# Fitting a nanobody to a plasmid stabilization protein

A surface that mixes greasy and charged side chains makes two demands on a binder. Nonpolar groups need a close-fitting cover, while charges that lose their surrounding water need hydrogen bonds or opposite charges in return. A largely helical site on a plasmid stabilization protein from Streptomycetaceae poses both problems at once.

Target sequence: MRYAIVWDEVAIDTAARFLKDDHDGLRQVMDAVDLLADNPRPDGTFEYGSPDLRRMHVGRHRVMYEITDNVLTIVVIHLGRLS

Starting nanobody (VHH): QLQLVESGGGLVQPGGSLRLSCEASGFTFSDYSMGWYRQAPGKQRELVAYISKLGIALYADSVKGRFTISRDNAKNTVYLQMNSLRPEDTAIYYCAKQEPLPDGRYTDYWGKGTPVTVSS

The predicted pose of the binder on its target:
Amino acid sequence: MRYAIVWDEVAIDTAARFLKDDHDGLRQVMDAVDLLADNPRPDGTFEYGSPDLRRMHVGRHRVMYEITDNVLTIVVIHLGRLS
Amino acid sequence: QLQLVESGGGLVQPGGSLRLSCEASGFTFSDYSMGWYRQAPGKQRELVAYISKLGIALYADSVKGRFTISRDNAKNTVYLQMNSLRPEDTAIYYCAKQEPLPDGRYTDYWGKGTPVTVSS
């Protein structure tokens, strides 16, 4: 099953800032997020209070996302930098 | 053989609109992120807009709200709709395929470019 990827507006705005500051790092983030469409719970991601609210680390960035299985949707809710 | 063919450039007055197209061939288009870059005379090439393989778009601050990137995977085509054009948008616009390298960096494959001139 393939999930739709939706980004909250705040997450999109943060991604645009990171694209400007770290072009290659943000492209790694975008590629990793796109892979969630085919595998929403990959090895190496972390649950944050539920199996449907998860954190993924990509290089120096972290991605928080929420999975809704009954409508096959992933929402990227937050994008941050680890340091 | 990989090819990126840009079209739709031209001369337009300030405040006008143009739609750039980039037809891709020689690779599985839907597997790759795409971008539009521009280069004005004497300046470095800069990223204008990015679109992920799933259609998530990001923009440079200088064009946000005026430019829209989109893709049509059935036609192997990426577009740049440019509205409210300004003289500062004058440049050669390049379509780019974004190729990941094993070390986590990226290399970009470029088309020949399409010139855009915004002048009264």

All structures and binding effects here come from computation, not experiment. Numbering runs sequentially along each chain and follows no antibody scheme. Each candidate edits the current lead, the best design so far, and is compared with it.

## K53A

The binder's K53, in the CDR2 loop, rests against target D34. Alanine removes its charge and most of its length. The variant's predicted affinity sinks far below that of the starting design.

No reliable bound arrangement emerges, so the contacts cannot explain the loss. The lysine stays.

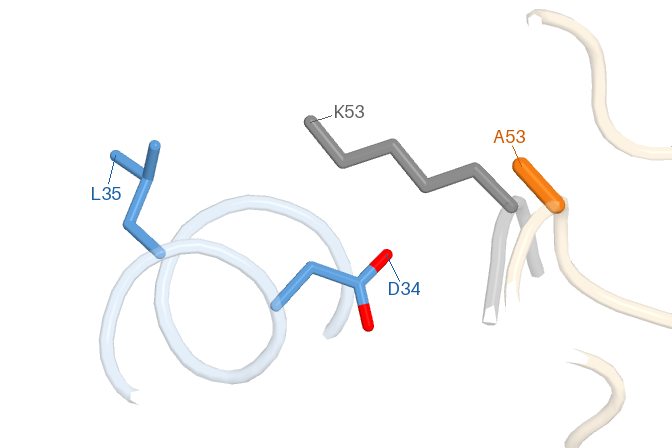
K53A near target D34 and L35, with the old side chain in gray, the new one in orange and target residues in blue. Here and below, any dashes link polar atoms that lie close in one sampled model; only those that persist from model to model count as bonds in the text.

## P100R

The binder's P100, in CDR3, has no lasting contact with the target. With arginine in its place, the binder loses predicted affinity.

This complex is also too uncertain to interpret. Proline restricts the backbone, so it may help shape the loop, and it is retained.

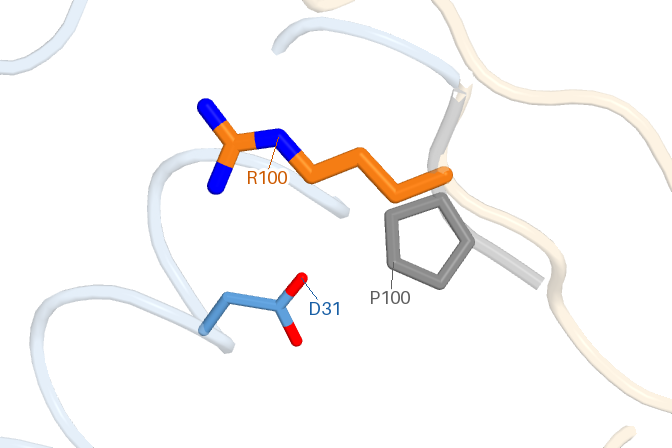
P100R shown with target D31.

## I56T

In CDR2, the binder's I56 lies against target W7 and M30. Threonine keeps the branched shape but is smaller and carries a hydroxyl. I56T is predicted to be a large improvement and becomes the current lead.

T56 touches the same residues, so its own contacts do not explain the gain. A smaller side chain may let the loop settle differently: in this design, binder K53 forms a salt bridge with target D31, and binder S52, K53 and L54 hydrogen-bond to target D34.

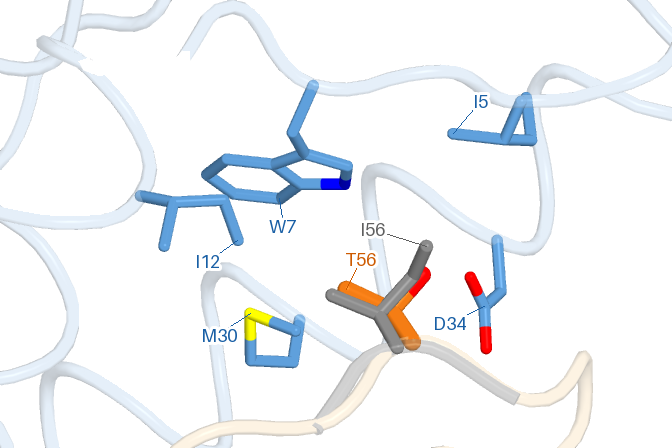
I56T among target I5, W7, I12, M30 and D34.

## S33A

The binder's S33, in CDR1, only grazes target D31. With alanine there, the binder is expected to associate about as readily as the current lead.

A33 makes no stable contact. Target R27 gains a hydrogen bond from binder Y37 and loses its packing against binder Y50, changes that may offset each other. The edit is not adopted.

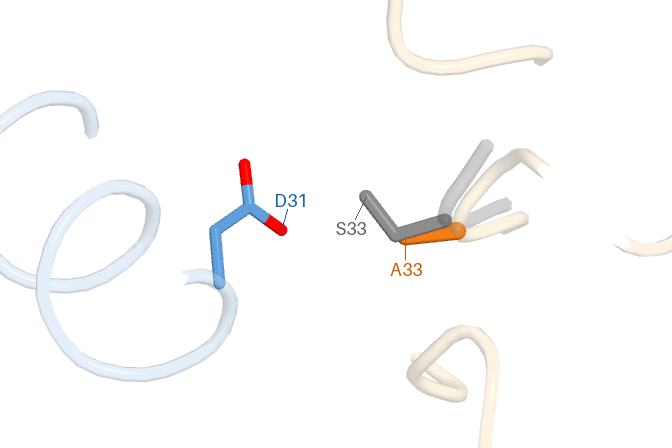
S33A shown with target D31.

## K53A alongside T56

In the current lead, binder K53 pairs with target D31 and makes a backbone hydrogen bond to target D34. The computed affinity conferred by K53A roughly equals that of the lead.

The salt bridge disappears, but A53 keeps the backbone bond, which may be enough while its neighbors hold the loop in place. With nothing gained, K53 stays.

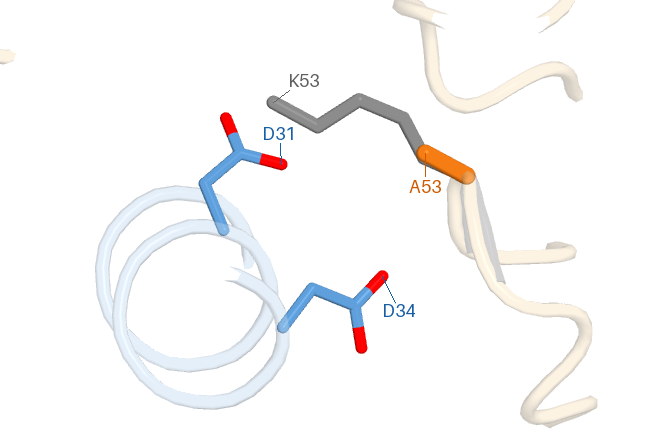
K53A beside target D31 and D34.

## Q98W

The binder's Q98, in CDR3, lies against target R27 and hydrogen-bonds to it. With tryptophan there, predicted affinity falls below that of the current lead.

W98 touches target L19, H23 and R27, but the hydrogen bond is gone and binder Y50 no longer packs against that arginine. Wider contact seems a poor trade for a polar partner to a charged group. The edit is dropped.

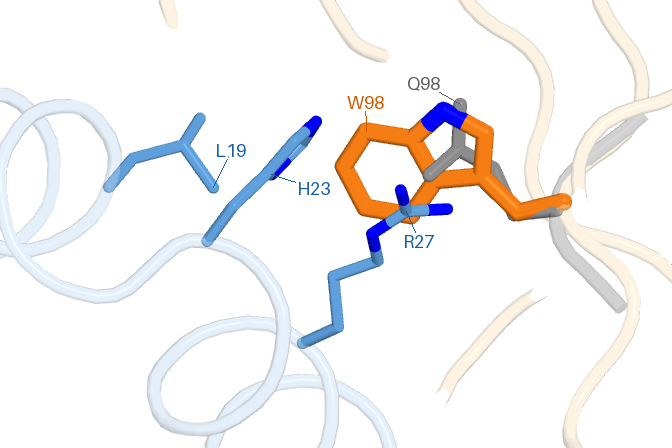
Q98W with target L19, H23 and R27.

## K53R and L54I

Binder K53 pairs with target D31, binder L54 leans on target D34, and both make backbone hydrogen bonds to D34. Changed to arginine and isoleucine respectively, they give a variant that loses modelled affinity.

R53 merely brushes target D34 and L35, while I54 packs against target I5 and D34. The salt bridge and backbone bonds vanish, as does the bond from binder S52 to D34. Even conservative edits can apparently unsettle this turn, though neither can be blamed alone. Neither is kept.

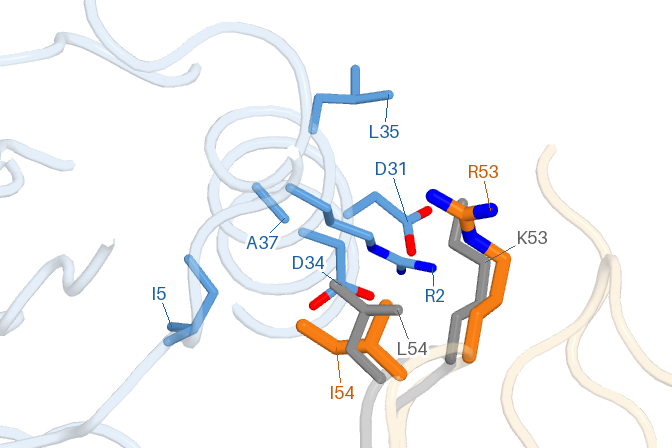
K53R and L54I near target I5, D31, D34 and L35.

## L54F

This candidate changes only binder L54, placing an aromatic ring where leucine meets target D34. L54F is predicted to be a major setback.

F54 still touches D34 but lacks the backbone hydrogen bond, and binder Y50 comes away from target R27. The ring may be too bulky for the turn to sit closely. Leucine remains.

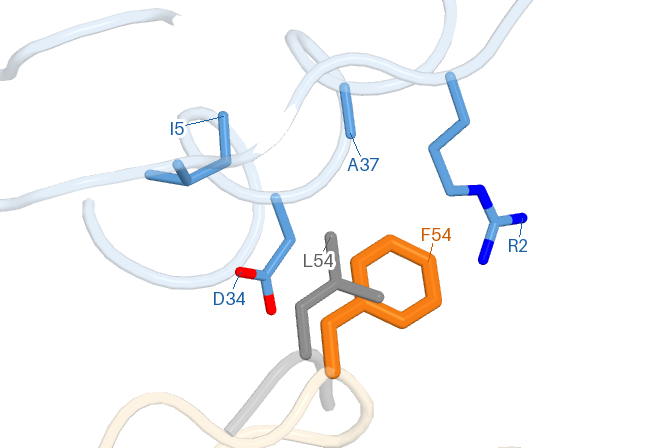
L54F with target R2, I5, D34 and A37.

## M34F and S52A

Binder M34, in CDR1, makes no persistent target contact, while binder S52, in CDR2, hydrogen-bonds to target D34. The variant carrying M34F and S52A is expected to associate more readily than the current lead, and both edits join I56T.

F34 also makes no stable contact, and A52 only skims target M30 and D34, so the contacts leave the gain unexplained. Better packing within the nanobody or a lower cost of burying position 52 could contribute, but the credit belongs to the pair.

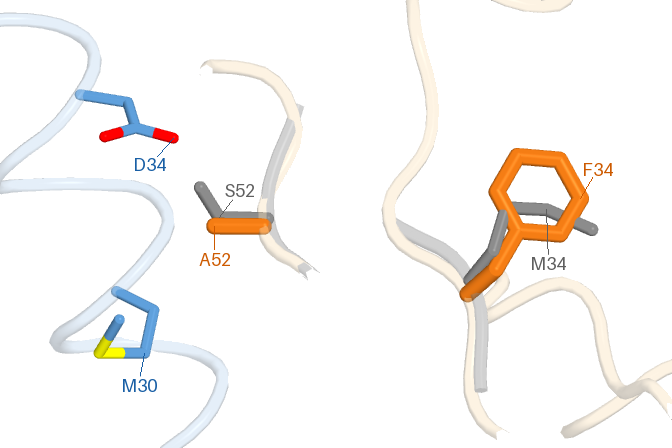
S52A and M34F shown with target M30 and D34.

## L58Y and Y106F

Binder L58, in CDR2, nestles among target I12, A15, L19 and M30. Binder Y106, in CDR3, lies across target D24, R27 and Q28, with hydrogen bonds that include one to target D31. L58Y adds a ring and a hydroxyl, while Y106F removes a hydroxyl. The predicted affinity of this pair trails far behind that of the current lead.

The nanobody adopts a different pose. Its Y58 meets target Y48, M64 and H78, hydrogen-bonding to the histidine, and its F106 touches target V6. Disturbing both anchors together probably undermines the original fit, and the pair is discarded.

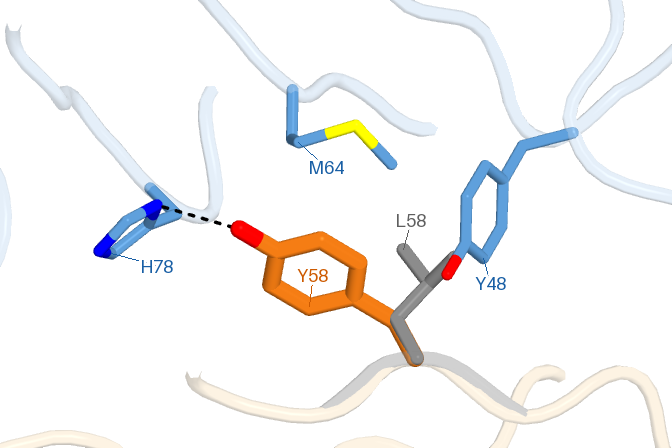
L58Y near target Y48, M64 and H78, with the old binder laid onto the new pose.

## P100R alongside F34, A52 and T56

Binder P100 still has no lasting target contact when arginine is tried again. The variant's computed affinity drops below that of the current lead.

R100 grazes target Q28 and D31 without forming a salt bridge. Binder Y37 gains a hydrogen bond to target R27, but binder Y50 loses its packing there, and binder G104 loses its backbone bond to Q28. A structural role for proline would fit both attempts, and it stays.

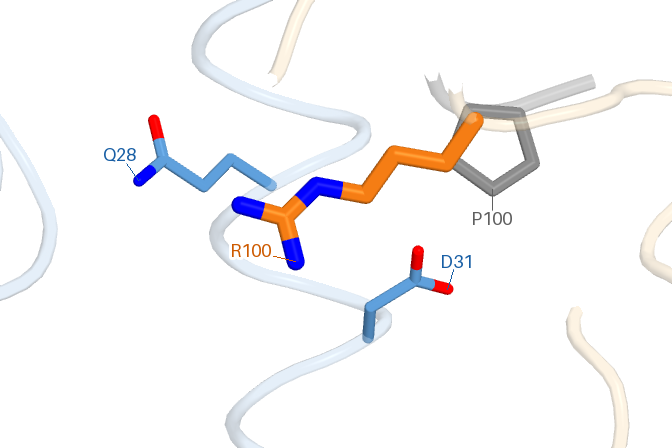
P100R beside target Q28 and D31.

## D108Q

The binder's D108, in CDR3, forms a salt bridge with target R27. Glutamine is longer and uncharged. In the predictions, D108Q is a severe setback.

The pose shifts, and Q108 hydrogen-bonds to target D8. Binder Y50 leaves target L19 and R27, and binder K53 loses its bridge to target D31. The charge pair probably helps position the whole interface, and D108 is retained.

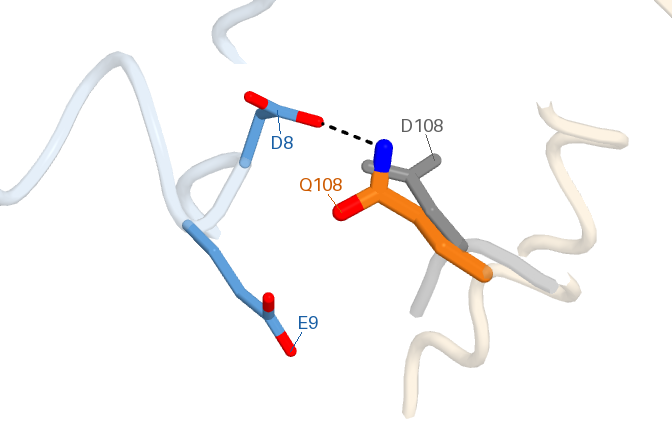
D108Q near target D8 and E9, with the old binder laid onto the new pose.

## K53A alongside F34, A52 and T56

Binder K53 still has its salt bridge to target D31 and backbone bond to target D34. Given alanine here, the binder loses a great deal of predicted affinity.

A53 makes only glancing contact with D34, without the backbone bond. Perhaps the hydrogen bond from binder S52 steadied the loop in the one design that tolerated K53A, although M34F also separates that design from this one. Lysine is kept.

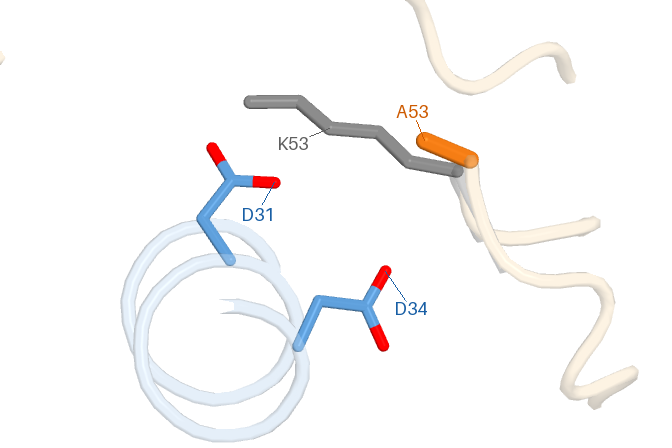
K53A with target D31 and D34.

## Q98S

Binder Q98 touches and hydrogen-bonds to target R27, and serine offers a shorter polar side chain. The Q98S variant is predicted to associate more readily than the current lead and takes its place.

S98 preserves both interactions with the arginine, although binder G104 loses its backbone bond to target Q28. Serine may supply the hydrogen bond with less crowding and less flexibility to give up, which would also fit the result for tryptophan.

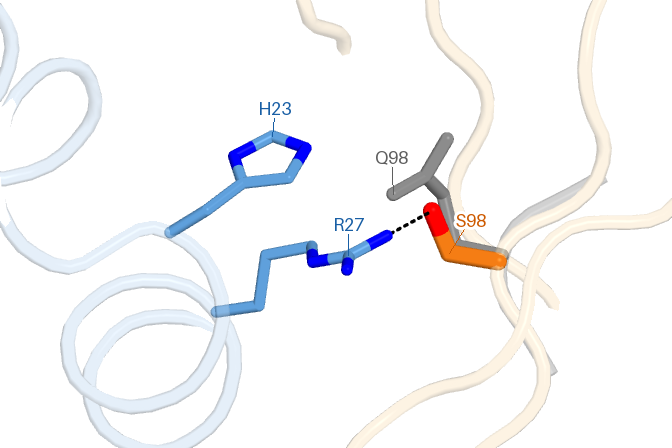
Q98S beside target H23 and R27.

## L58Y

Tyrosine now replaces binder L58 alone, at the nonpolar patch of target I12, A15, L19 and M30. The modelled affinity conferred by L58Y trails that of the current lead.

Y58 packs against target L26 and M30. Binder S33 and Y50 gain hydrogen bonds to target D31, but binder K53 loses its salt bridge there. Binder Y50 also leaves target L19, and binder T56 leaves target W7. The larger, more polar side chain seems to fit poorly and displace its neighbors, so leucine stays.

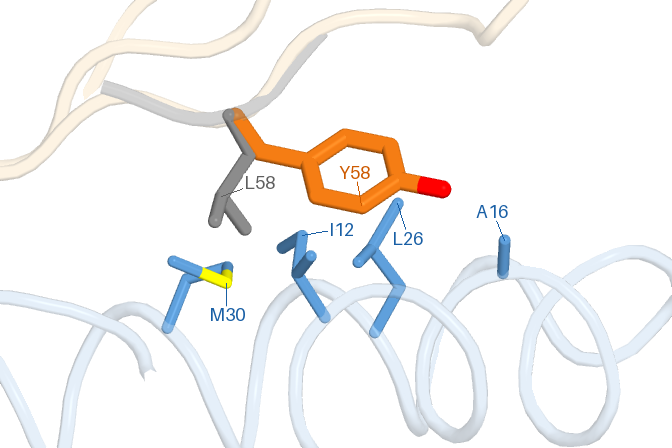
L58Y near target I12, A16, L26 and M30, with the old binder laid onto the new pose.

## Y59F and Y106L

Binder Y59, in CDR2, lightly brushes target A16, while binder Y106 engages target D24, R27, Q28 and D31. With Y59F and Y106L together, predicted affinity sinks far below that of the current lead.

There is no dependable model of the complex to inspect. The loss of Y106's extensive contacts is the likelier cause, but the edits are not tested separately. Neither is carried forward.

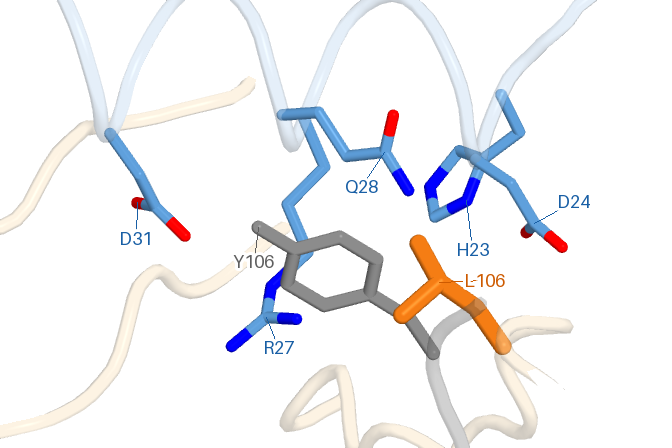
Y106L with target H23, D24, R27, Q28 and D31.

## The design with M34F, S52A, I56T and Q98S

The best design overall carries these four edits and is predicted to bind far better than the starting nanobody.

Final sequence: QLQLVESGGGLVQPGGSLRLSCEASGFTFSDYSFGWYRQAPGKQRELVAYIAKLGTALYADSVKGRFTISRDNAKNTVYLQMNSLRPEDTAIYYCAKSEPLPDGRYTDYWGKGTPVTVSS

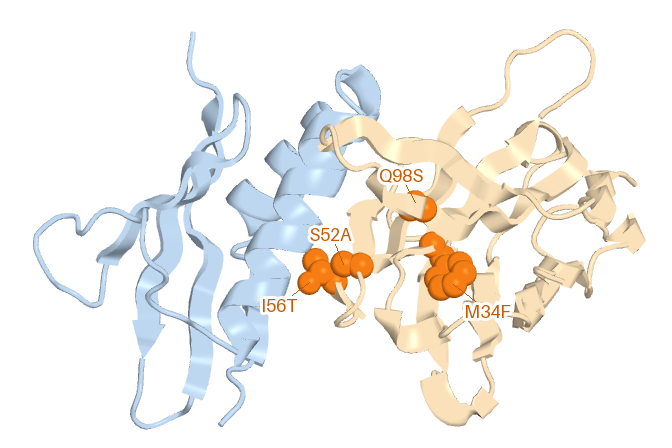
The final complex, with the target in pale blue, the binder in pale orange and side chains that differ from the start as orange spheres.

## What this target wants from a binder

The predictions favor surrounding target R27 with a negative charge at binder position 108 and a small hydrogen-bonding side chain at 98. Binder Y50 and Y106 lie against the same arginine, and Y106 also bonds to target D31. That tyrosine looks worth keeping, although it is only ever replaced alongside another edit.

At target D31 and D34, they favor lysine at binder position 53 and leucine at 54, with their backbone hydrogen bonds intact. Binder A52 and F34 are supported as a pair.

Over the target's nonpolar patch, modest size fares best: threonine at binder position 56 against target W7 and M30, and leucine at 58 against target I12, A15, L19 and M30. The framework adds untested contacts, from binder Y37 and L47 around target H23 and from binder K64 to target D13.

The predictions argue against aromatic bulk at binder positions 54, 58 and 98, removing the charge at 53 or 108, and exchanging proline 100 for arginine. They also favor rechecking an edit whenever the lead changes, since one that is harmless in one design can be costly in the next.